Q: The target is a DUF1330 domain-containing protein from Alphaproteobacteria, or possibly one domain of it: MNMNIITSSFASAAFAFCLMIANPVMAEEEPTPTYLLANLSVTDFDAYSRDYANLLGPLLTKAGAEILVVSPNVKTLEGDYAPNLTIVVKFPSASAADAYFGSSEYGALRPARQANTVGAASTLVLAPQFVYPAE

The starting minibinder is: QSFKYQVKQIAKAENYEEALELMKELLEDLEEDLEDEEAKRNYDLIKSWYEAFEVAKENGGSFKNGLQFFRFAFLN

Predicted starting complex, target first:
Amino acid sequence: MNMNIITSSFASAAFAFCLMIANPVMAEEEPTPTYLLANLSVTDFDAYSRDYANLLGPLLTKAGAEILVVSPNVKTLEGDYAPNLTIVVKFPSASAADAYFGSSEYGALRPARQANTVGAASTLVLAPQFVYPAE
Amino acid sequence: QSFKYQVKQIAKAENYEEALELMKELLEDLEEDLEDEEAKRNYDLIKSWYEAFEVAKENGGSFKNGLQFFRFAFLN
Repeated sequence: MNMNIITSSFASAAFAFCLMIANPVMAEEEPTPTYLLANLSVTDFDAYSRDYANLLGPLLTKAGAEILVVSPNVKTLEGDYAPNLTIVVKFPSASAADAYFGSSEYGALRPARQANTVGAASTLVLAPQFVYPAE
Repeated sequence: QSFKYQVKQIAKAENYEEALELMKELLEDLEEDLEDEEAKRNYDLIKSWYEAFEVAKENGGSFKNGLQFFRFAFLN
């Protein structure tokens, strides 16, 4: 009568055991670059630069970041979206990007970015570098 | 030497060791005048860069990338 219950209990224990074994002890290296892609609608470029962007340098340096694009010359090819500042920053890994954006130092600067941009017309996203599937 | 001159010298550094030594020299000069509001702000700013370059060097980060962030911040 209770064989299904006993079998389910053993299957649950075996499943949990396999999950523990499948979780490696060492964290994997994070070799895949991760990119910040930001399109901002800046309302006050002087305040944005003074109170936010010009203060990011030390944090970006600590994160090992590389600026690829910082451009007010945005050309919208399609759609109603018309930002006035496009930014691409390459981080060496997802962990580096997460550490940067999750840092207390970045968090202290975020309000100045938010105060000087239109949030509903601005995006900041992280995306990993495209990697073809292993053969 | 003036703050602008010393910043330009840092911006020309070829490696972490040179940049850090020049930043240290600038910090020492600014320490002599911390009662001045501008000198205090400059001290705090250069100190944050010094610490960032120390971390980047320890982690094997690209000197060229770090220097370009520094140049962008100061030499627009």

A: The structures here are modelled, so every effect on binding is a prediction rather than a measurement.

Q: Does changing the binder's alanine 56 to phenylalanine and phenylalanine 69 to lysine push affinity up or down?

A: Neither, by prediction, so the starting design remains the parent sequence. Phe56 keeps alanine's contact with the target's Thr61 and adds Gly64. Phe69 lay against the target's Leu60, Ala65, Glu66 and Ile67, whereas Lys69 touches Thr61 and hydrogen-bonds to the Ala65 backbone. The binder's Asn65 loses the target's Glu66. Gains and losses may cancel.

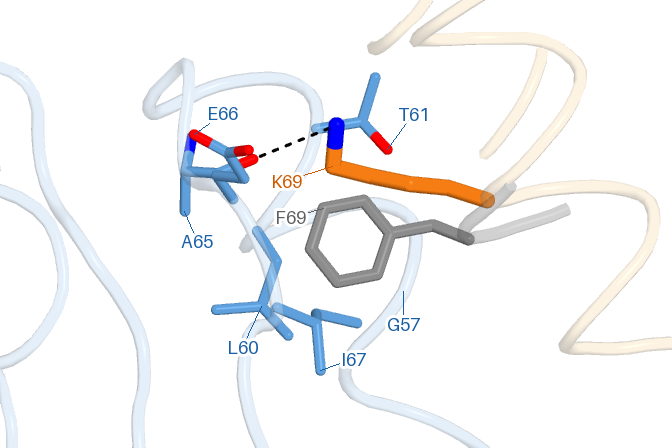
Phenylalanine 69 to lysine near the target's Leu60, Thr61, Ala65 and Ile67, with the old side chain gray, the new one orange and target residues blue. Here and below, any dashes link polar atoms that lie close in one sampled model; the text follows the consensus of the predictions, so the two can differ.

Q: Would phenylalanine 53 to glutamine hurt binding?

A: Yes, it's predicted to hurt, and the parent sequence stays. Phe53, in the binder's third helix, rests on the target's Thr61, while the mutant has no reliable bound arrangement. A flexible, polar amide may be a poor replacement for the ring's broad nonpolar face.

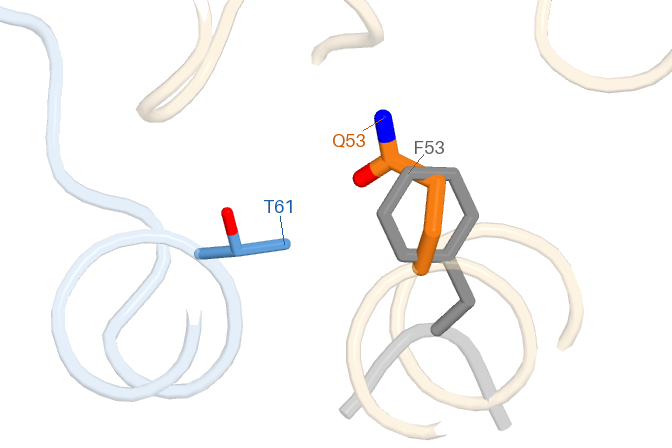
Phenylalanine 53 to glutamine beside the target's Thr61.

Q: Is serine 48 to glutamine a favourable substitution?

A: Yes, it's computed to be favourable, and this mutant becomes the parent sequence. Both side chains touch the target's Pro58 from the third helix, but the longer glutamine plausibly covers more of the proline ring. The binder's Phe69 also gains the target's Gly57 and Thr61 while leaving Glu66.

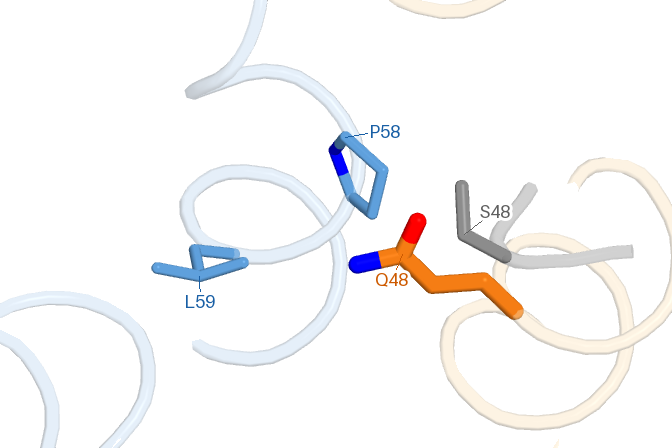
Serine 48 to glutamine beside the target's Pro58 and Leu59.

Q: Which way does affinity move with glutamine 48 to leucine, alanine 52 to isoleucine, glycine 66 to histidine and phenylalanine 69 to isoleucine?

A: Far down, in the prediction, so none is kept. In the parent sequence, Gln48 meets the target's Pro58, Ala52 meets Pro58 and Thr61, Gly66 grazes Thr61, and Phe69 spans a patch from Gly57 to Ile67. The mutant finds no dependable placement. Crowding at the small residues 52 and 66 is plausible, but no single substitution can be blamed.

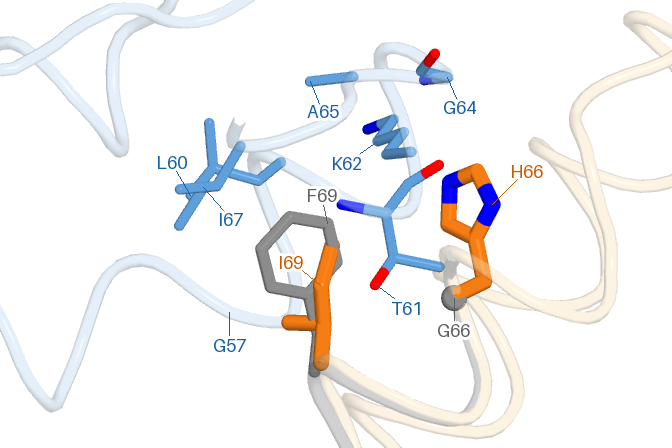
Phenylalanine 69 to isoleucine and glycine 66 to histidine, laid onto the earlier design's pose near the target's Gly57, Thr61 and Ile67.

Q: Would alanine 52 to valine alone weaken binding?

A: Yes, a large loss is predicted, so alanine stays. Its methyl group fits against Pro58 and Thr61 on the target's helix, and with valine no convincing complex emerges. There seems to be no room for a branched side chain, which also fits the result for the mutant containing Ile52.

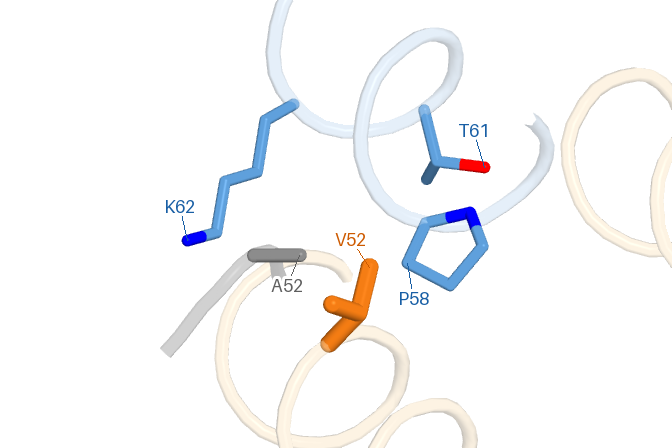
Alanine 52 to valine beside the target's Pro58, Thr61 and Lys62.

Q: Is glutamate 58 to lysine with asparagine 65 to aspartate favourable?

A: No, the pair is modelled as unfavourable and is dropped. The binder's residue 58 makes no lasting target contact either way. Asn65, in the fourth helix, touches the target's Glu66, and aspartate keeps that contact but brings negative charges together. Repulsion may outweigh a new contact between the binder's Ala52 and the target's Lys62.

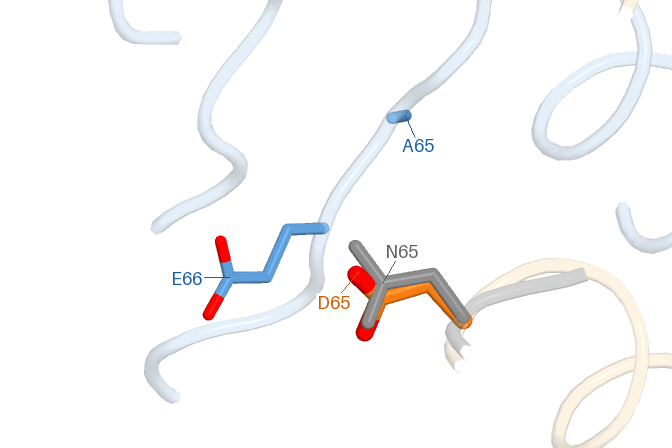
Asparagine 65 to aspartate beside the target's Ala65 and Glu66.

Q: Does glycine 66 to threonine raise or lower affinity?

A: It lowers predicted affinity sharply, so glycine stays. Glycine only brushes the target's Thr61, whereas threonine presses against it, and the binder's Phe53, Ala56 and Phe69 all lose their hold on that residue. Contacts appear with the target's Lys62, Ala65 and Glu66, but the added bulk seems to wedge the binder away from Thr61.

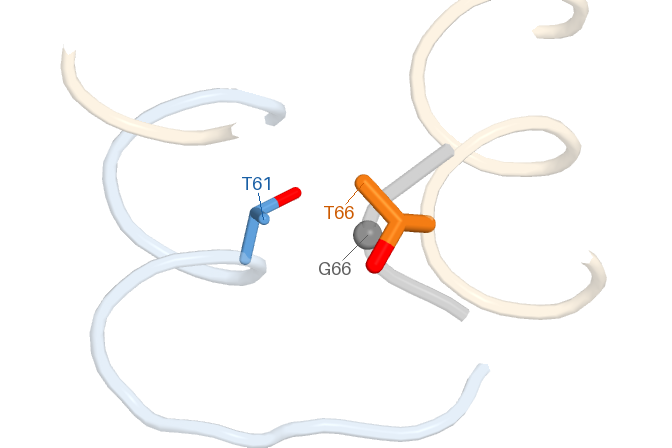
Glycine 66 to threonine beside the target's Thr61.

Q: Would glutamine 48 to methionine with phenylalanine 53 to tyrosine hurt?

A: Yes, badly, according to the prediction, and neither is kept. Met48 still touches the target's Pro58 and Tyr53 still touches Thr61, so the contacts don't explain the loss or show which substitution causes it.

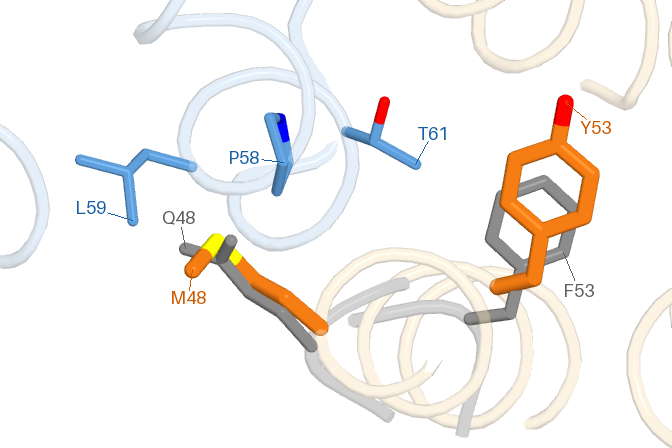
Glutamine 48 to methionine and phenylalanine 53 to tyrosine near the target's Pro58, Leu59 and Thr61.

Q: Is asparagine 65 to aspartate favourable by itself?

A: No, it's predicted to be strongly unfavourable, and the parent sequence stands. The shape hardly changes and the contact with the target's Glu66 remains, which points to charge repulsion. The loss is milder when the binder also has Lys58, perhaps because that offsets the added negative charge.

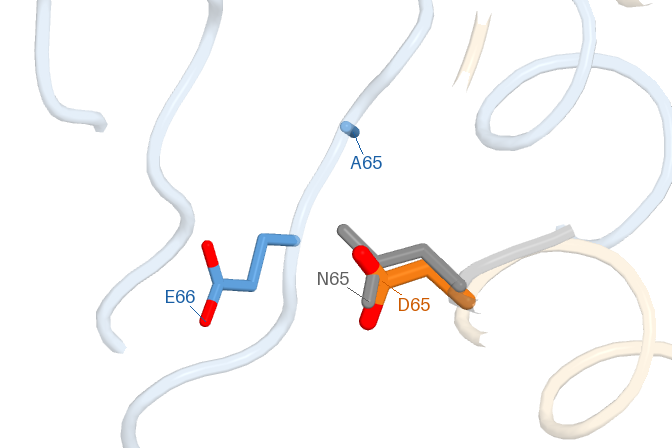
Asparagine 65 to aspartate, as a lone substitution, beside the target's Ala65 and Glu66.

Q: Do tryptophan 49 to tyrosine and glycine 61 to glutamine move affinity up or down?

A: Up, as modelled, and both enter the parent sequence. Tyr49 covers the target's Gly57 and Pro58 as tryptophan did. In a binder loop, Gly61 had no stable contact, but Gln61 touches the target's Gly64 and hydrogen-bonds to the Lys62 backbone. The binder's Leu45 gains the target's Leu55 and Pro58, and Ala52 gains Lys62, though Ala56 and Phe69 leave Thr61. The wider footprint may explain the gain, which could come from either substitution or both.

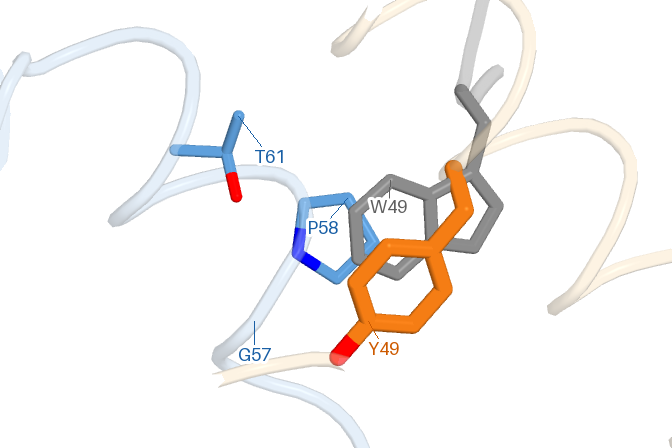
Tryptophan 49 to tyrosine near the target's Gly57, Pro58 and Thr61.

Q: Would binding suffer from glycine 66 to alanine, phenylalanine 69 to threonine, arginine 71 to lysine and phenylalanine 72 to valine?

A: No, it's expected to improve, and all four, in the fourth helix, are carried forward. Thr69 gives up the ring's contacts with the target's Leu60, Ala65 and Glu66, keeps Gly57 and Ile67, and hydrogen-bonds to Thr61 and the Gly57 backbone. Val72 touches the target's Ile67, where phenylalanine reached Ala53 and Val70. Ala66, like glycine, only skims Thr61, and residue 71 has no persistent contact either way. The binder's Val55 and Gln61 lose their links to the target's Lys62. Thr69's hydrogen bonds are an appealing explanation, but the mutant doesn't isolate them.

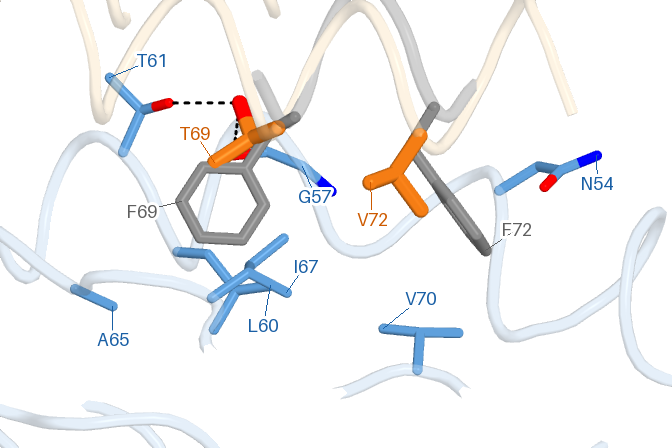
Phenylalanine 69 to threonine and phenylalanine 72 to valine near the target's Gly57, Thr61, Ile67 and Val70.

Q: Is alanine 73 to isoleucine favourable?

A: No, it's computed to be unfavourable, so alanine stays. Both residues touch the target's Asn54 from the fourth helix, and the binder's Gln68 even gains a hydrogen bond to the target's Ile67 backbone. The contacts give no clear cause, though a bulky hydrophobic group may suit the polar Asn54 poorly.

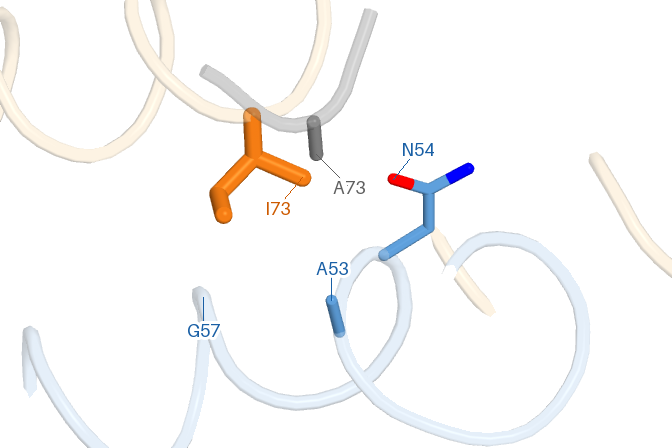
Alanine 73 to isoleucine near the target's Ala53, Asn54 and Gly57.

Q: Where does affinity go with arginine 41 to tyrosine, leucine 45 to aspartate, alanine 66 to histidine and threonine 69 to asparagine?

A: Steeply down, by prediction, and the set is discarded. No trustworthy bound arrangement appears. Arg41 had no steady partner, but Asp45 puts a charge where leucine met the target's Leu55 and Pro58, His66 adds bulk beside Thr61, and Asn69 replaces the threonine bonded to Gly57 and Thr61. Any of these could contribute.

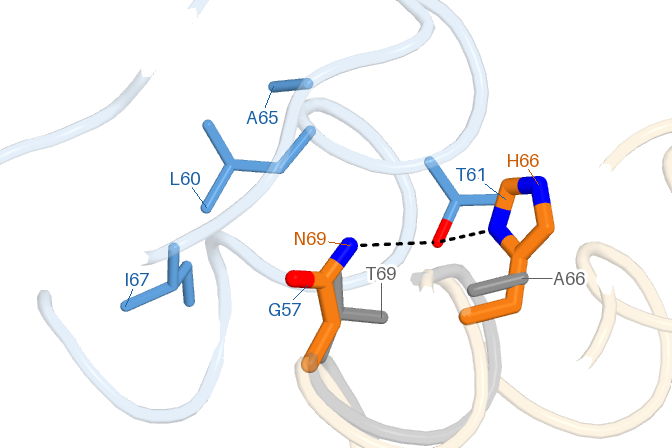
Threonine 69 to asparagine and alanine 66 to histidine near the target's Gly57, Thr61 and Ile67.

Q: Would arginine 41 to histidine with alanine 73 to histidine hurt?

A: Yes, the predicted loss is large, and neither is kept. Residue 41 still has no regular target contact. His73 keeps alanine's contact with the target's Asn54 and hydrogen-bonds to its backbone, and the binder's Val55 and Gln68 gain contacts too. However, Leu45 loses the target's Leu55 and Pro58, and Thr69 loses its bond to Gly57. The larger residue at 73 may shift the binder out of place.

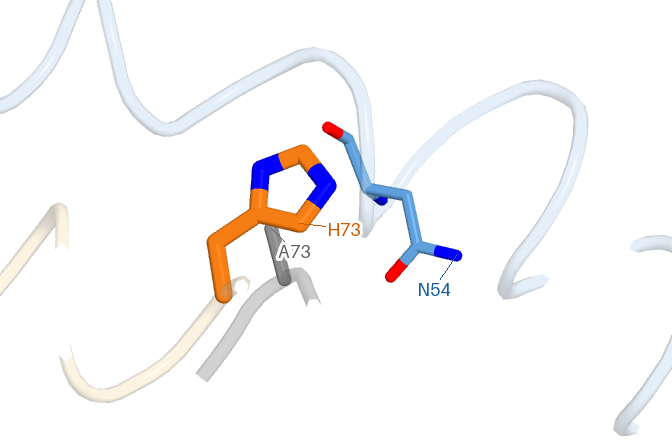
Alanine 73 to histidine beside the target's Asn54.

Q: Is glutamine 61 to lysine with threonine 69 to aspartate favourable?

A: No, it's modelled as very unfavourable, so the parent sequence holds. Gln61 touched the target's Gly64, and Thr69 bonded to Gly57 and Thr61, but the mutant has no credible placement. Burying a carboxylate near the target's Ile67 could be costly, although Lys61 may share the blame.

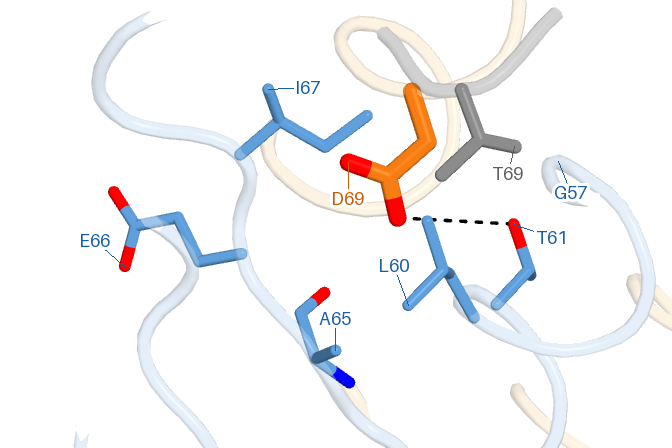
Threonine 69 to aspartate near the target's Gly57, Thr61, Glu66 and Ile67.

Q: Does asparagine 65 to glutamate send affinity up or down?

A: Far down, in the prediction, so asparagine stays. Glutamate still touches the target's Glu66 and, like aspartate, sets a negative charge beside it. The longer side chain apparently doesn't escape the repulsion.

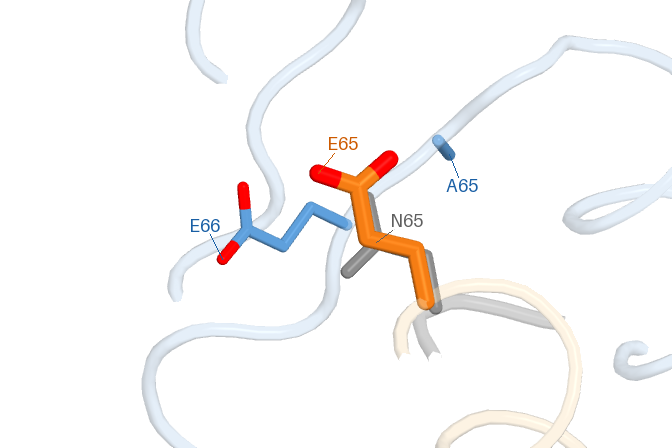
Asparagine 65 to glutamate beside the target's Ala65 and Glu66.

Q: Would asparagine 65 to valine with alanine 73 to valine weaken binding?

A: Yes, it's expected to, and both are dropped. Val65 still touches the target's Glu66, Val73 still touches Asn54, and the binder's Gln68 gains contact with Ile67. Both substitutions put a branched hydrophobic group against a polar partner, a possible cost, but their effects can't be separated.

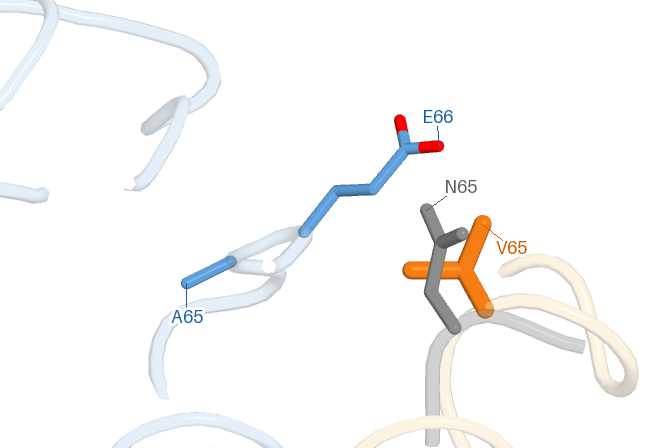
Asparagine 65 to valine beside the target's Ala65 and Glu66.

Q: Is threonine 69 to lysine favourable?

A: No, the prediction is unfavourable, and threonine stays. Lysine stretches across the target's Gly57, Leu60, Thr61 and Ile67 and hydrogen-bonds to the Ala65 backbone, while the binder's Gln61, Asn65 and Gln68 gain bonds to the target's backbone. Yet threonine's bonds to Gly57 and Thr61 vanish, suggesting that a compact, well-placed hydroxyl is worth more here than extra contacts.

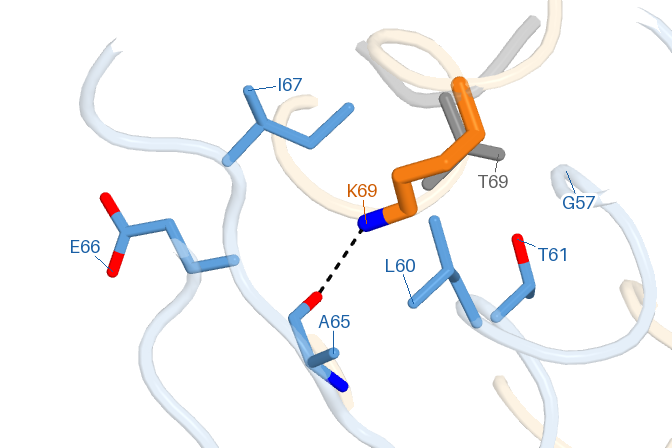
Threonine 69 to lysine near the target's Gly57, Leu60, Thr61, Ala65 and Ile67.

Q: Which design is best overall?

A: The last parent sequence, which is predicted to bind far better than the start and has a confidently modelled interface. It carries Gln48, Tyr49, Gln61, Ala66, Thr69, Lys71 and Val72: QSFKYQVKQIAKAENYEEALELMKELLEDLEEDLEDEEAKRNYDLIKQYYEAFEVAKENGQSFKNALQTFKVAFLN

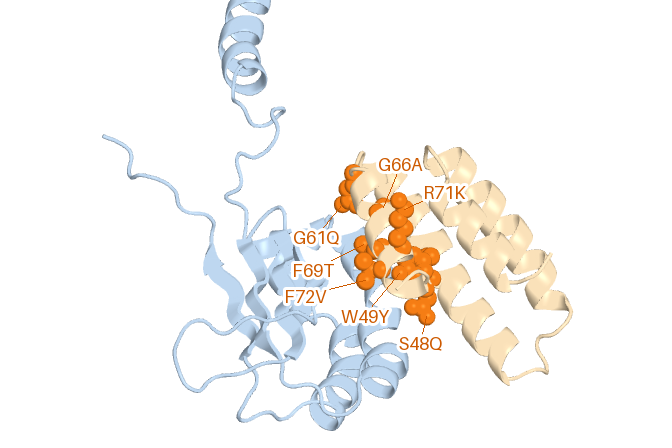
The whole final complex, with the target pale blue, the binder pale orange and side chains that differ from the start as orange spheres.

Q: What does this target want from a binder?

A: The predictions favour close packing along the target's helix from Asn54 to Lys62, continuing to Gly64, Glu66 and Ile67. In the binder's third helix, that means hydrophobic Leu45, glutamine rather than serine at 48, and aromatic Tyr49 around the target's Pro58, with small Ala52 and aromatic Phe53 against Thr61.

Further along the binder, they favour Gln61 in the loop, neutral polar Asn65 beside the target's Glu66, glycine or alanine at 66, Thr69 bonding to the target's Gly57 and Thr61, Val72 against Ile67, and small Ala73 against Asn54. Tyr49, Gln61, Ala66 and Val72 are supported only as parts of combined substitutions.

The predictions argue against negative charge at binder position 65, bulk at 52, 66 or 73, glutamine at 53, and trading Thr69 for lysine, even when a substitution adds contacts.